# A helical minibinder against a Mesorhizobium cyclase-domain protein

The target is an adenylate/guanylate cyclase domain-containing protein from Mesorhizobium sp., and the sequence used may represent just one domain of it.

Target sequence: MDLSLLFADVRGSTSMAERMMPAEFASLMNRFFKSGSDILIGCDALIDKFVGDELIGLFLPAIVADHPAAAVEAGRRLLSATGHGEPGGPWLPIGIGVHSGTAYVGSVGDGLVADFTAMGDAVNVAARLASQAGPGELLVTEAAWTRGGPRHLPNSERTLELRGRASPIEVRALRIDGISPGS

Starting binder, 72 residues: SKQEKEAEKLLKRLEKIKKKAEKNEDINEEFVKFMDDLIDKFPKYSKEIRDQFIKIFNELFKVIFAAIRANQ

Predicted structure:
Amino acid sequence: MDLSLLFADVRGSTSMAERMMPAEFASLMNRFFKSGSDILIGCDALIDKFVGDELIGLFLPAIVADHPAAAVEAGRRLLSATGHGEPGGPWLPIGIGVHSGTAYVGSVGDGLVADFTAMGDAVNVAARLASQAGPGELLVTEAAWTRGGPRHLPNSERTLELRGRASPIEVRALRIDGISPGS
Amino acid sequence: SKQEKEAEKLLKRLEKIKKKAEKNEDINEEFVKFMDDLIDKFPKYSKEIRDQFIKIFNELFKVIFAAIRANQ
């Protein structure tokens, strides 16, 4: 099954959790998840909040036909909504990973996990991209970029080594400051 | 209408698939066949009907992602 995944991860969340009052940190995370959910809904994503400070968008072709482009656009909007590109810097530093891939739903084996092994790999790729993305950085795998990347916007190519994978992965990096009108 | 009755049947199928997933049962063949049946119909449904599908899809994929992460 063809799909796109977006992972948004908060940069420095452990440090913030240690130095902030628990209620302040929870309030900040709730603001992020509320704003992020609104953006992802507006881009026709299915949404999940993983353990901790991660936000996931799942873009299914049955729901949004141009799902790679929708995932990339959602990532750009999340960076903007968290204040990246603003003079004082972001109110929440995040990194974002976007991956498009085929989830094989017919693998050999029993049980729910065997059914979605390829989806688990796609989730892991997107999550690891998000964790390697710097604050204000959107990393898009070549698989997603060729199908939905905004080629007219400033971007750079990178080759990433992901722990547990034999082959490096090709990505395109975008930053919000490269998107400003008149830049 | 004919589309509303069709959608109701598909929504019930999706809910059953979700309940099987909640029990950690194999849903592979049912889910693939369901998606094949839905893909050409979903864009033609009203927003109200599409939102009902989206709600159940969100619930289903939360279960699936939780199962994937628990196996790490």

The target's site spans strand residues including Leu46, Asp48 and Leu58, the loop from Leu60 to Ile63, a longer loop beginning at Tyr104, and a helix bearing Met119 and Val123. The binder faces it mainly with helices 2 and 3. All structures are computed, and the binding outcomes come from scoring those models, with nothing measured. Each mutant is built on the best design so far, the incumbent, and compared with it.

## The binder's face toward the long loop

Predicted binding after A21P is weaker. Binder Ala21, in helix 1, rests against target Leu112, whereas the proline mutant cannot be placed reliably. Proline lacks a backbone amide hydrogen and probably distorts the helix. The starting design remains the incumbent.

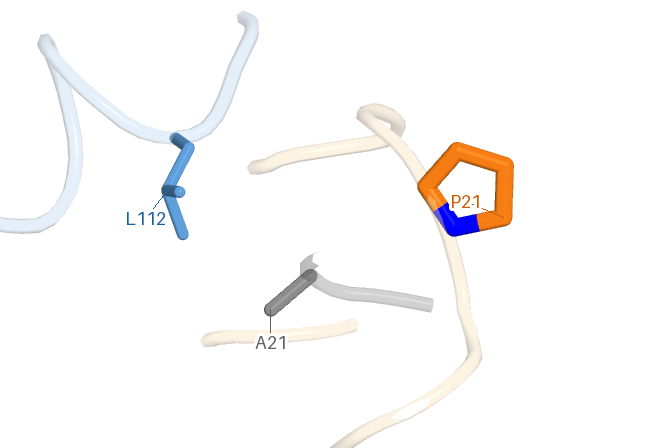
A21P is laid onto the earlier pose near target Leu112, with the old side chain gray, the new one orange and target residues blue. In every panel, a dashed line is a polar contact in that particular model; the discussion ignores those that don't recur across predictions.

Carrying N28H and F42Y, the binder is expected to attach more firmly. Both positions lie in helix 2. His28 keeps the hydrogen bond that Asn28 makes to the target's Val105 backbone, but leans on target Tyr104 instead of Val105 and Asp115. Tyr42 retains the contact of Phe42 with target Ile63 and loses Ala62. Binder Asp26 also gains a hydrogen bond to Tyr104. Engaging that ring may be the benefit, although neither change is tested alone. Both are carried forward.

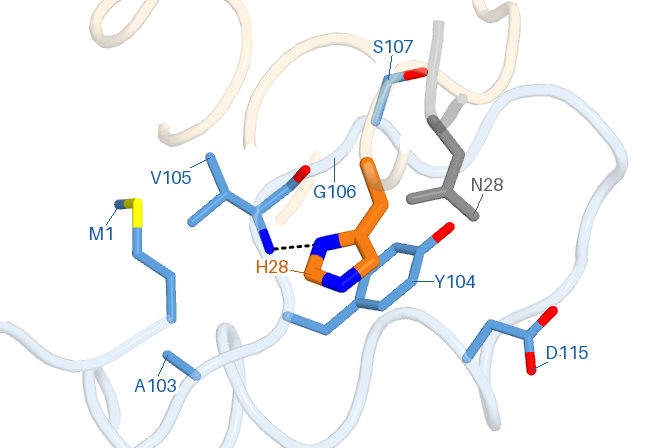
N28H is shown with target residues including Tyr104, Val105 and Asp115.

## Helix 3 beside target Met119 and Leu46

I68M renders the binder neither more nor less potent in the prediction. Ile68 touches target Phe116, Met119 and Gly120, while methionine touches Met119 and Val123. One hydrophobic contact patch seems to substitute for another, and the incumbent keeps isoleucine.

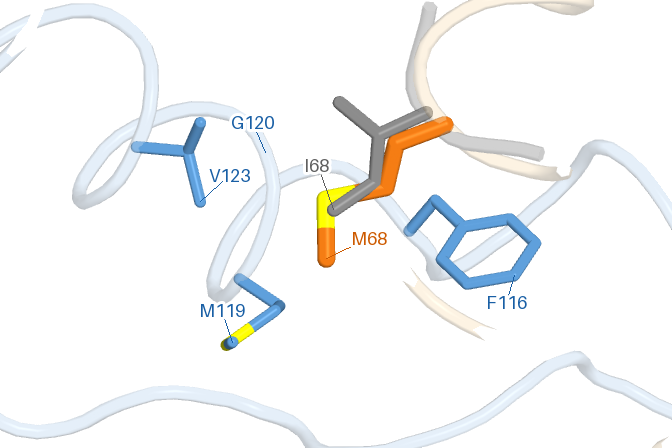
I68M is shown with target Phe116, Met119, Gly120 and Val123.

In the model, the N58A mutant performs worse than the incumbent. Binder Asn58 lies against target Leu46 and hydrogen-bonds to the backbone of Ile47. Alanine cannot form that side-chain bond and only grazes Leu46. The binder shifts, gaining contacts with target Leu112 while losing the bond from its Asp26 to Tyr104. This suggests that the asparagine helps fix its position, and Asn58 stays.

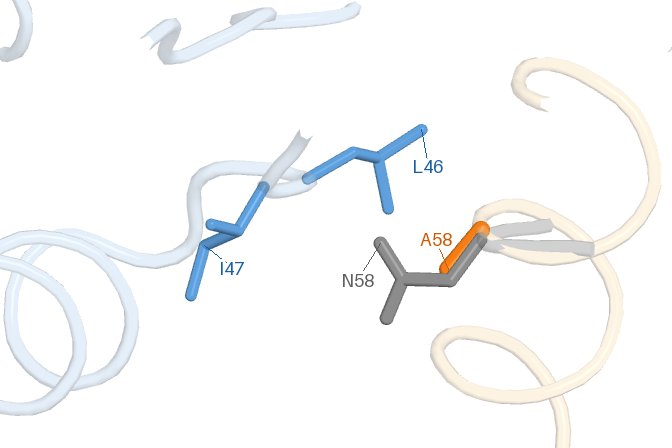
N58A is shown with target Leu46 and Ile47.

## Helix 2 and the C-terminus

With M35S, computed binding goes up. Met35, in helix 2, contacts target Met1, Leu60 and Ala62, whereas serine only brushes Met1 and Ala62. The contacts do not explain the gain, though a smaller side chain may let the helix settle more comfortably. This mutant becomes the incumbent.

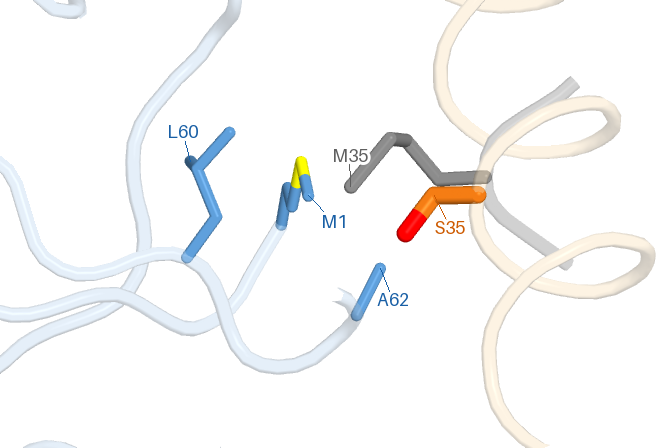
M35S is shown with target Met1, Leu60 and Ala62.

The effect of Y42D with Q72T is a large reduction in predicted engagement. In the incumbent, Tyr42 covers target Ile63 and the terminal Gln72 hydrogen-bonds to target Asn124. The mutant has no dependable placement. Aspartate is a poor partner for isoleucine, and threonine has a shorter reach than glutamine, so either could be responsible. Neither is kept.

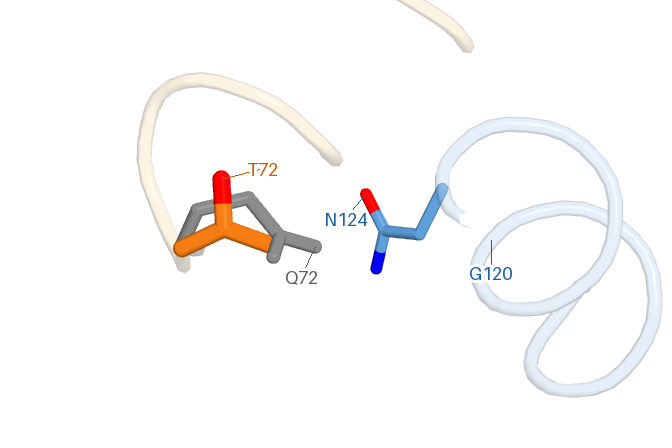
Q72T is shown with target Gly120 and Asn124.

## Helix 3 across the target's strands

Modelled binding after F65V is much weaker. Binder Phe65 spans target Asp48, Leu58, Met119 and Val123, while valine reaches only Phe50. Binder Phe61 moves toward target Ile47, Asp48 and Ile56 and leaves Leu60. Valine appears too small to fill the space between strand and helix, and it is not adopted.

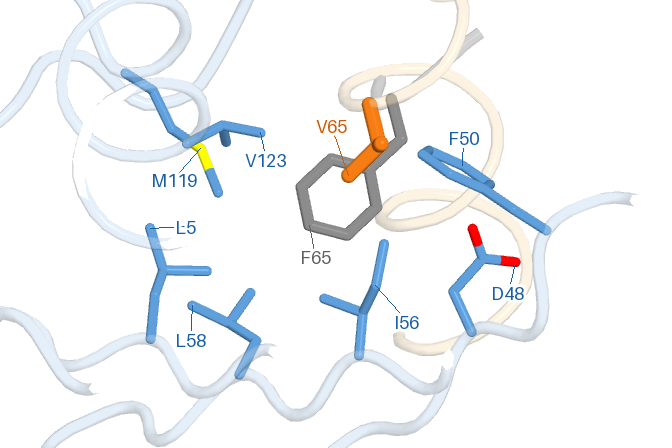
F65V is shown with target residues including Asp48, Phe50, Leu58, Met119 and Val123.

Carrying F65K, the binder is predicted to attach far less firmly. No trustworthy complex emerges, even though target Asp48 might seem a natural partner for lysine. The rest of the ring's surroundings are hydrophobic, and a flexible, charged chain probably cannot replace it there. Phe65 stays.

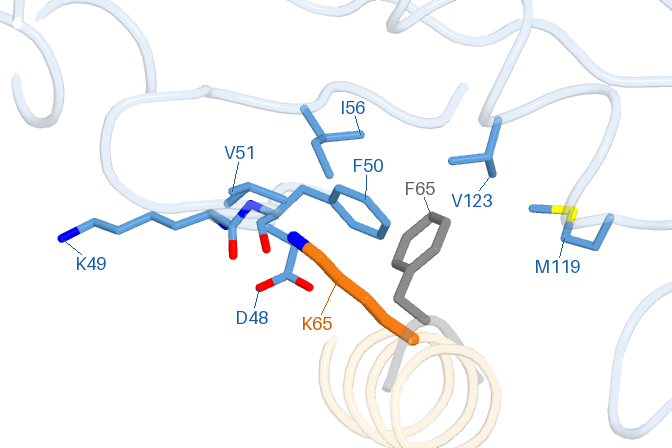
F65K is laid onto the earlier pose near target Asp48, Phe50, Ile56, Met119 and Val123.

Together, F61M and F65N render the binder much less potent by prediction, and its position becomes uncertain. Binder Phe61 normally contacts target Leu46, Leu58, Leu60, Val105 and Met119, so the pair removes both rings from one continuous hydrophobic surface. Given the other results at position 65, the small, polar asparagine could suffice to explain the loss, leaving the effect of methionine unknown. The incumbent stands.

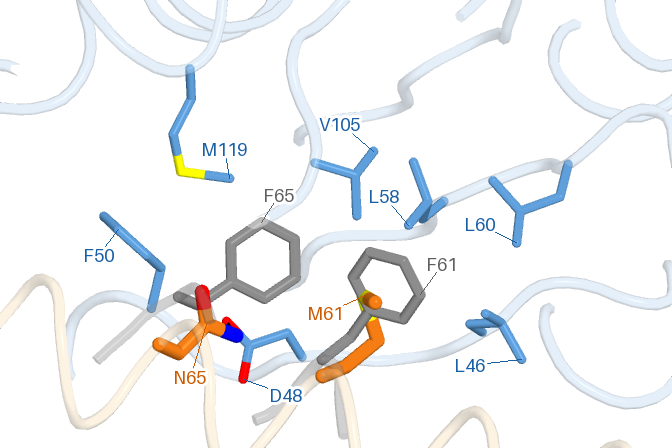
F61M and F65N are shown with target residues including Leu46, Asp48, Leu58, Leu60 and Met119.

The I64T and R69D mutant performs far worse than the incumbent in the calculation. Binder Ile64 lightly touches target Val105 and Met119, and threonine makes similarly faint contact with Gly106, Ala118 and Met119. Arg69 lies against target Phe50, but aspartate finds no lasting partner, and the binder shifts. A negative charge near target Asp48 may be unfavorable, and both new residues are poorer helix formers. Their effects cannot be separated, and both are dropped.

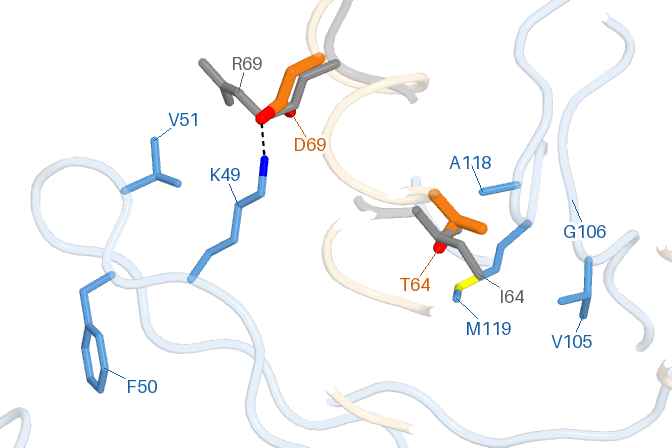
R69D and I64T are shown with target residues including Phe50, Val105, Gly106 and Met119.

With I54A and F61Y, predicted binding falls sharply, and the model cannot settle on an arrangement. Binder Ile54 contacts target Leu46 and Ile63, which alanine would struggle to reach. Tyrosine preserves the ring at position 61 but would bring a hydroxyl among the target's leucines. Either cost is plausible, and the incumbent is retained.

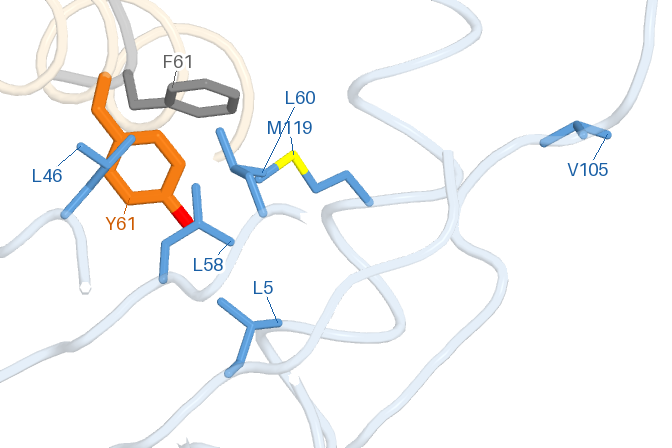
F61Y is shown with target Leu5, Leu46, Leu58, Leu60, Val105 and Met119.

## Helices 2 and 3 and the connecting loop from helix 1

The effect of F31L with R69K is reduced engagement in the model. In helix 2, Leu31 touches target Met1 and Val105 just as Phe31 does. In helix 3, Lys69 preserves the charge but loses arginine's contact with target Phe50. Arginine's flat guanidinium group may suit an aromatic neighbor better, although the smaller side chain at 31 could also contribute. Neither change is carried forward.

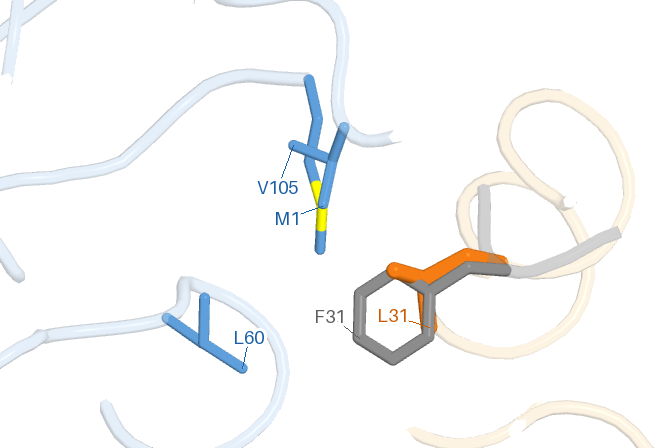
F31L is shown with target Met1, Leu60 and Val105.

Predicted binding after K41L is stronger. Neither lysine nor leucine at this helix 2 position makes sustained contact with the target. The only new contact is elsewhere, where binder Asp26 now also nestles against target Tyr104. The benefit is presumably indirect, perhaps through the binder's own packing. Leu41 joins the incumbent.

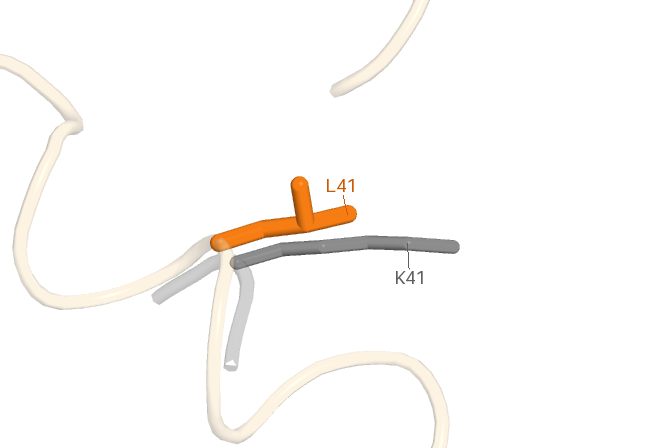
K41L is shown, with no target residue close enough to be drawn.

Carrying N58V, the binder is expected to attach much less firmly. Like alanine, valine loses the hydrogen bond to the target's Ile47 backbone and scarcely meets Leu46. Binder Phe65 also loses contact with target Asp48. Both substitutions point to a need for the polar amide, and valine's branched shape may further strain helix 3. Asn58 is retained.

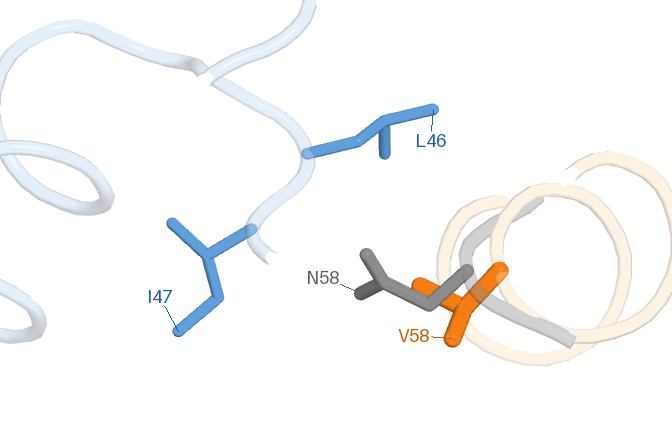
N58V is shown with target Leu46 and Ile47.

F65K, now made on the incumbent containing Leu41, renders the binder far less potent in the prediction. Phe65 here contacts target Ile56 as well as Asp48, Leu58, Met119 and Val123, and lysine again yields no reliable complex. The gain elsewhere evidently does not make up for losing this ring, which stays.

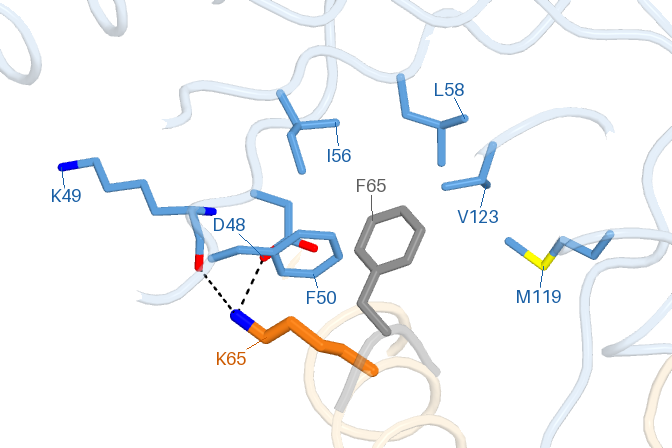
F65K is shown with target residues including Asp48, Ile56, Leu58, Met119 and Val123.

The D26W and S35L mutant is computed to perform far worse than the incumbent. Trp26, in the loop before helix 2, gives up aspartate's hydrogen bond and contact with target Tyr104 and lies against Asp115 instead. Leu35 presses on target Ala62, which serine only skims. The binder shifts toward target Phe116, and its His28 loses both Tyr104 and the Val105 backbone bond. Added bulk at either position could displace this polar network, and both changes are discarded.

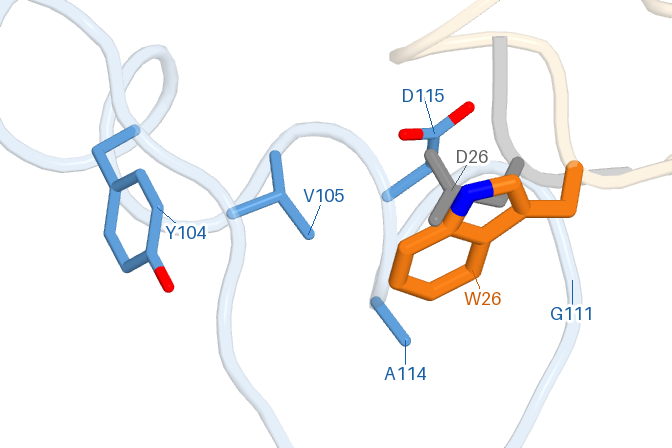
D26W is shown with target residues including Tyr104, Val105 and Asp115.

With F57L and A67Q, both in helix 3, predicted binding rises. Leu57 keeps the contacts of Phe57 with target Leu46 and Ile63 but loses Leu60. Ala67 hardly reaches target Ser107, whereas glutamine rests against it and forms a hydrogen bond. Binder Arg69 also gains contact with target Val51. The new bond is an attractive explanation, but neither change is isolated. Both are kept.

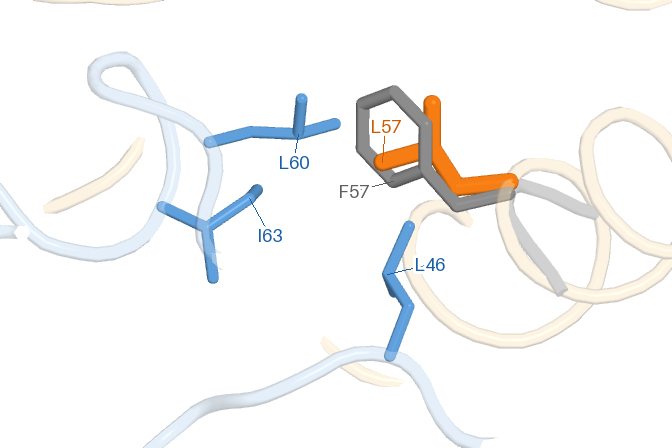
F57L is shown with target Leu46, Leu60 and Ile63.

## The complete interface

This last mutant is the best design overall, combining N28H, M35S, K41L, F42Y, F57L and A67Q. Its interface is modelled with confidence, and its predicted binding is far better than that of the starting design.

Final binder: SKQEKEAEKLLKRLEKIKKKAEKNEDIHEEFVKFSDDLIDLYPKYSKEIRDQFIKILNELFKVIFAQIRANQ

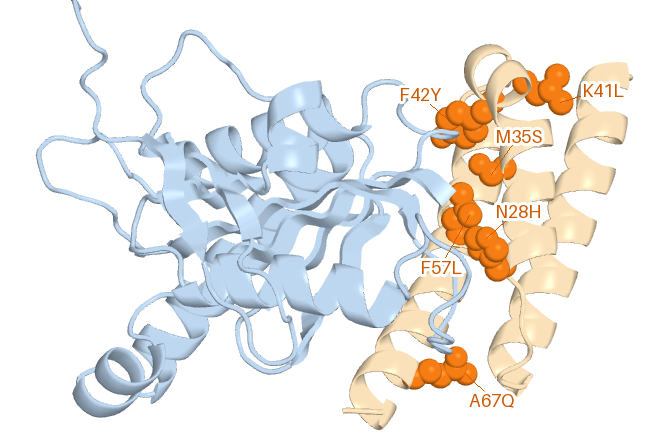
The whole final complex is shown with the target pale blue, the binder pale orange and side chains that differ from the start as orange spheres.

The predictions favor a hydrophobic center on helix 3. The clearest preference is for phenylalanine at binder position 65, facing target Ile56, Leu58, Met119 and Val123. Phe61, Ile54 and Leu57 extend this surface toward target Leu46 and Ile63, although their changes are tested only in pairs. Position 68 accepts isoleucine or methionine.

Around that center, the models favor well-placed polar groups, above all Asn58 bonding to the target's Ile47 backbone. The best design also sets Asp26 and His28 against target Tyr104 and Val105, Gln67 against Ser107, and Arg69 against Phe50 and Asp48, though none of these is isolated. On helix 2, serine is preferred to methionine at 35, and leucine to lysine at 41.

The predictions argue against a small or charged residue at 65, alanine or valine at 58, and proline at 21. With less certainty, because the evidence comes from paired changes, they also disfavor aspartate at 42 or 69, tyrosine at 61, and added bulk at 26 or 35.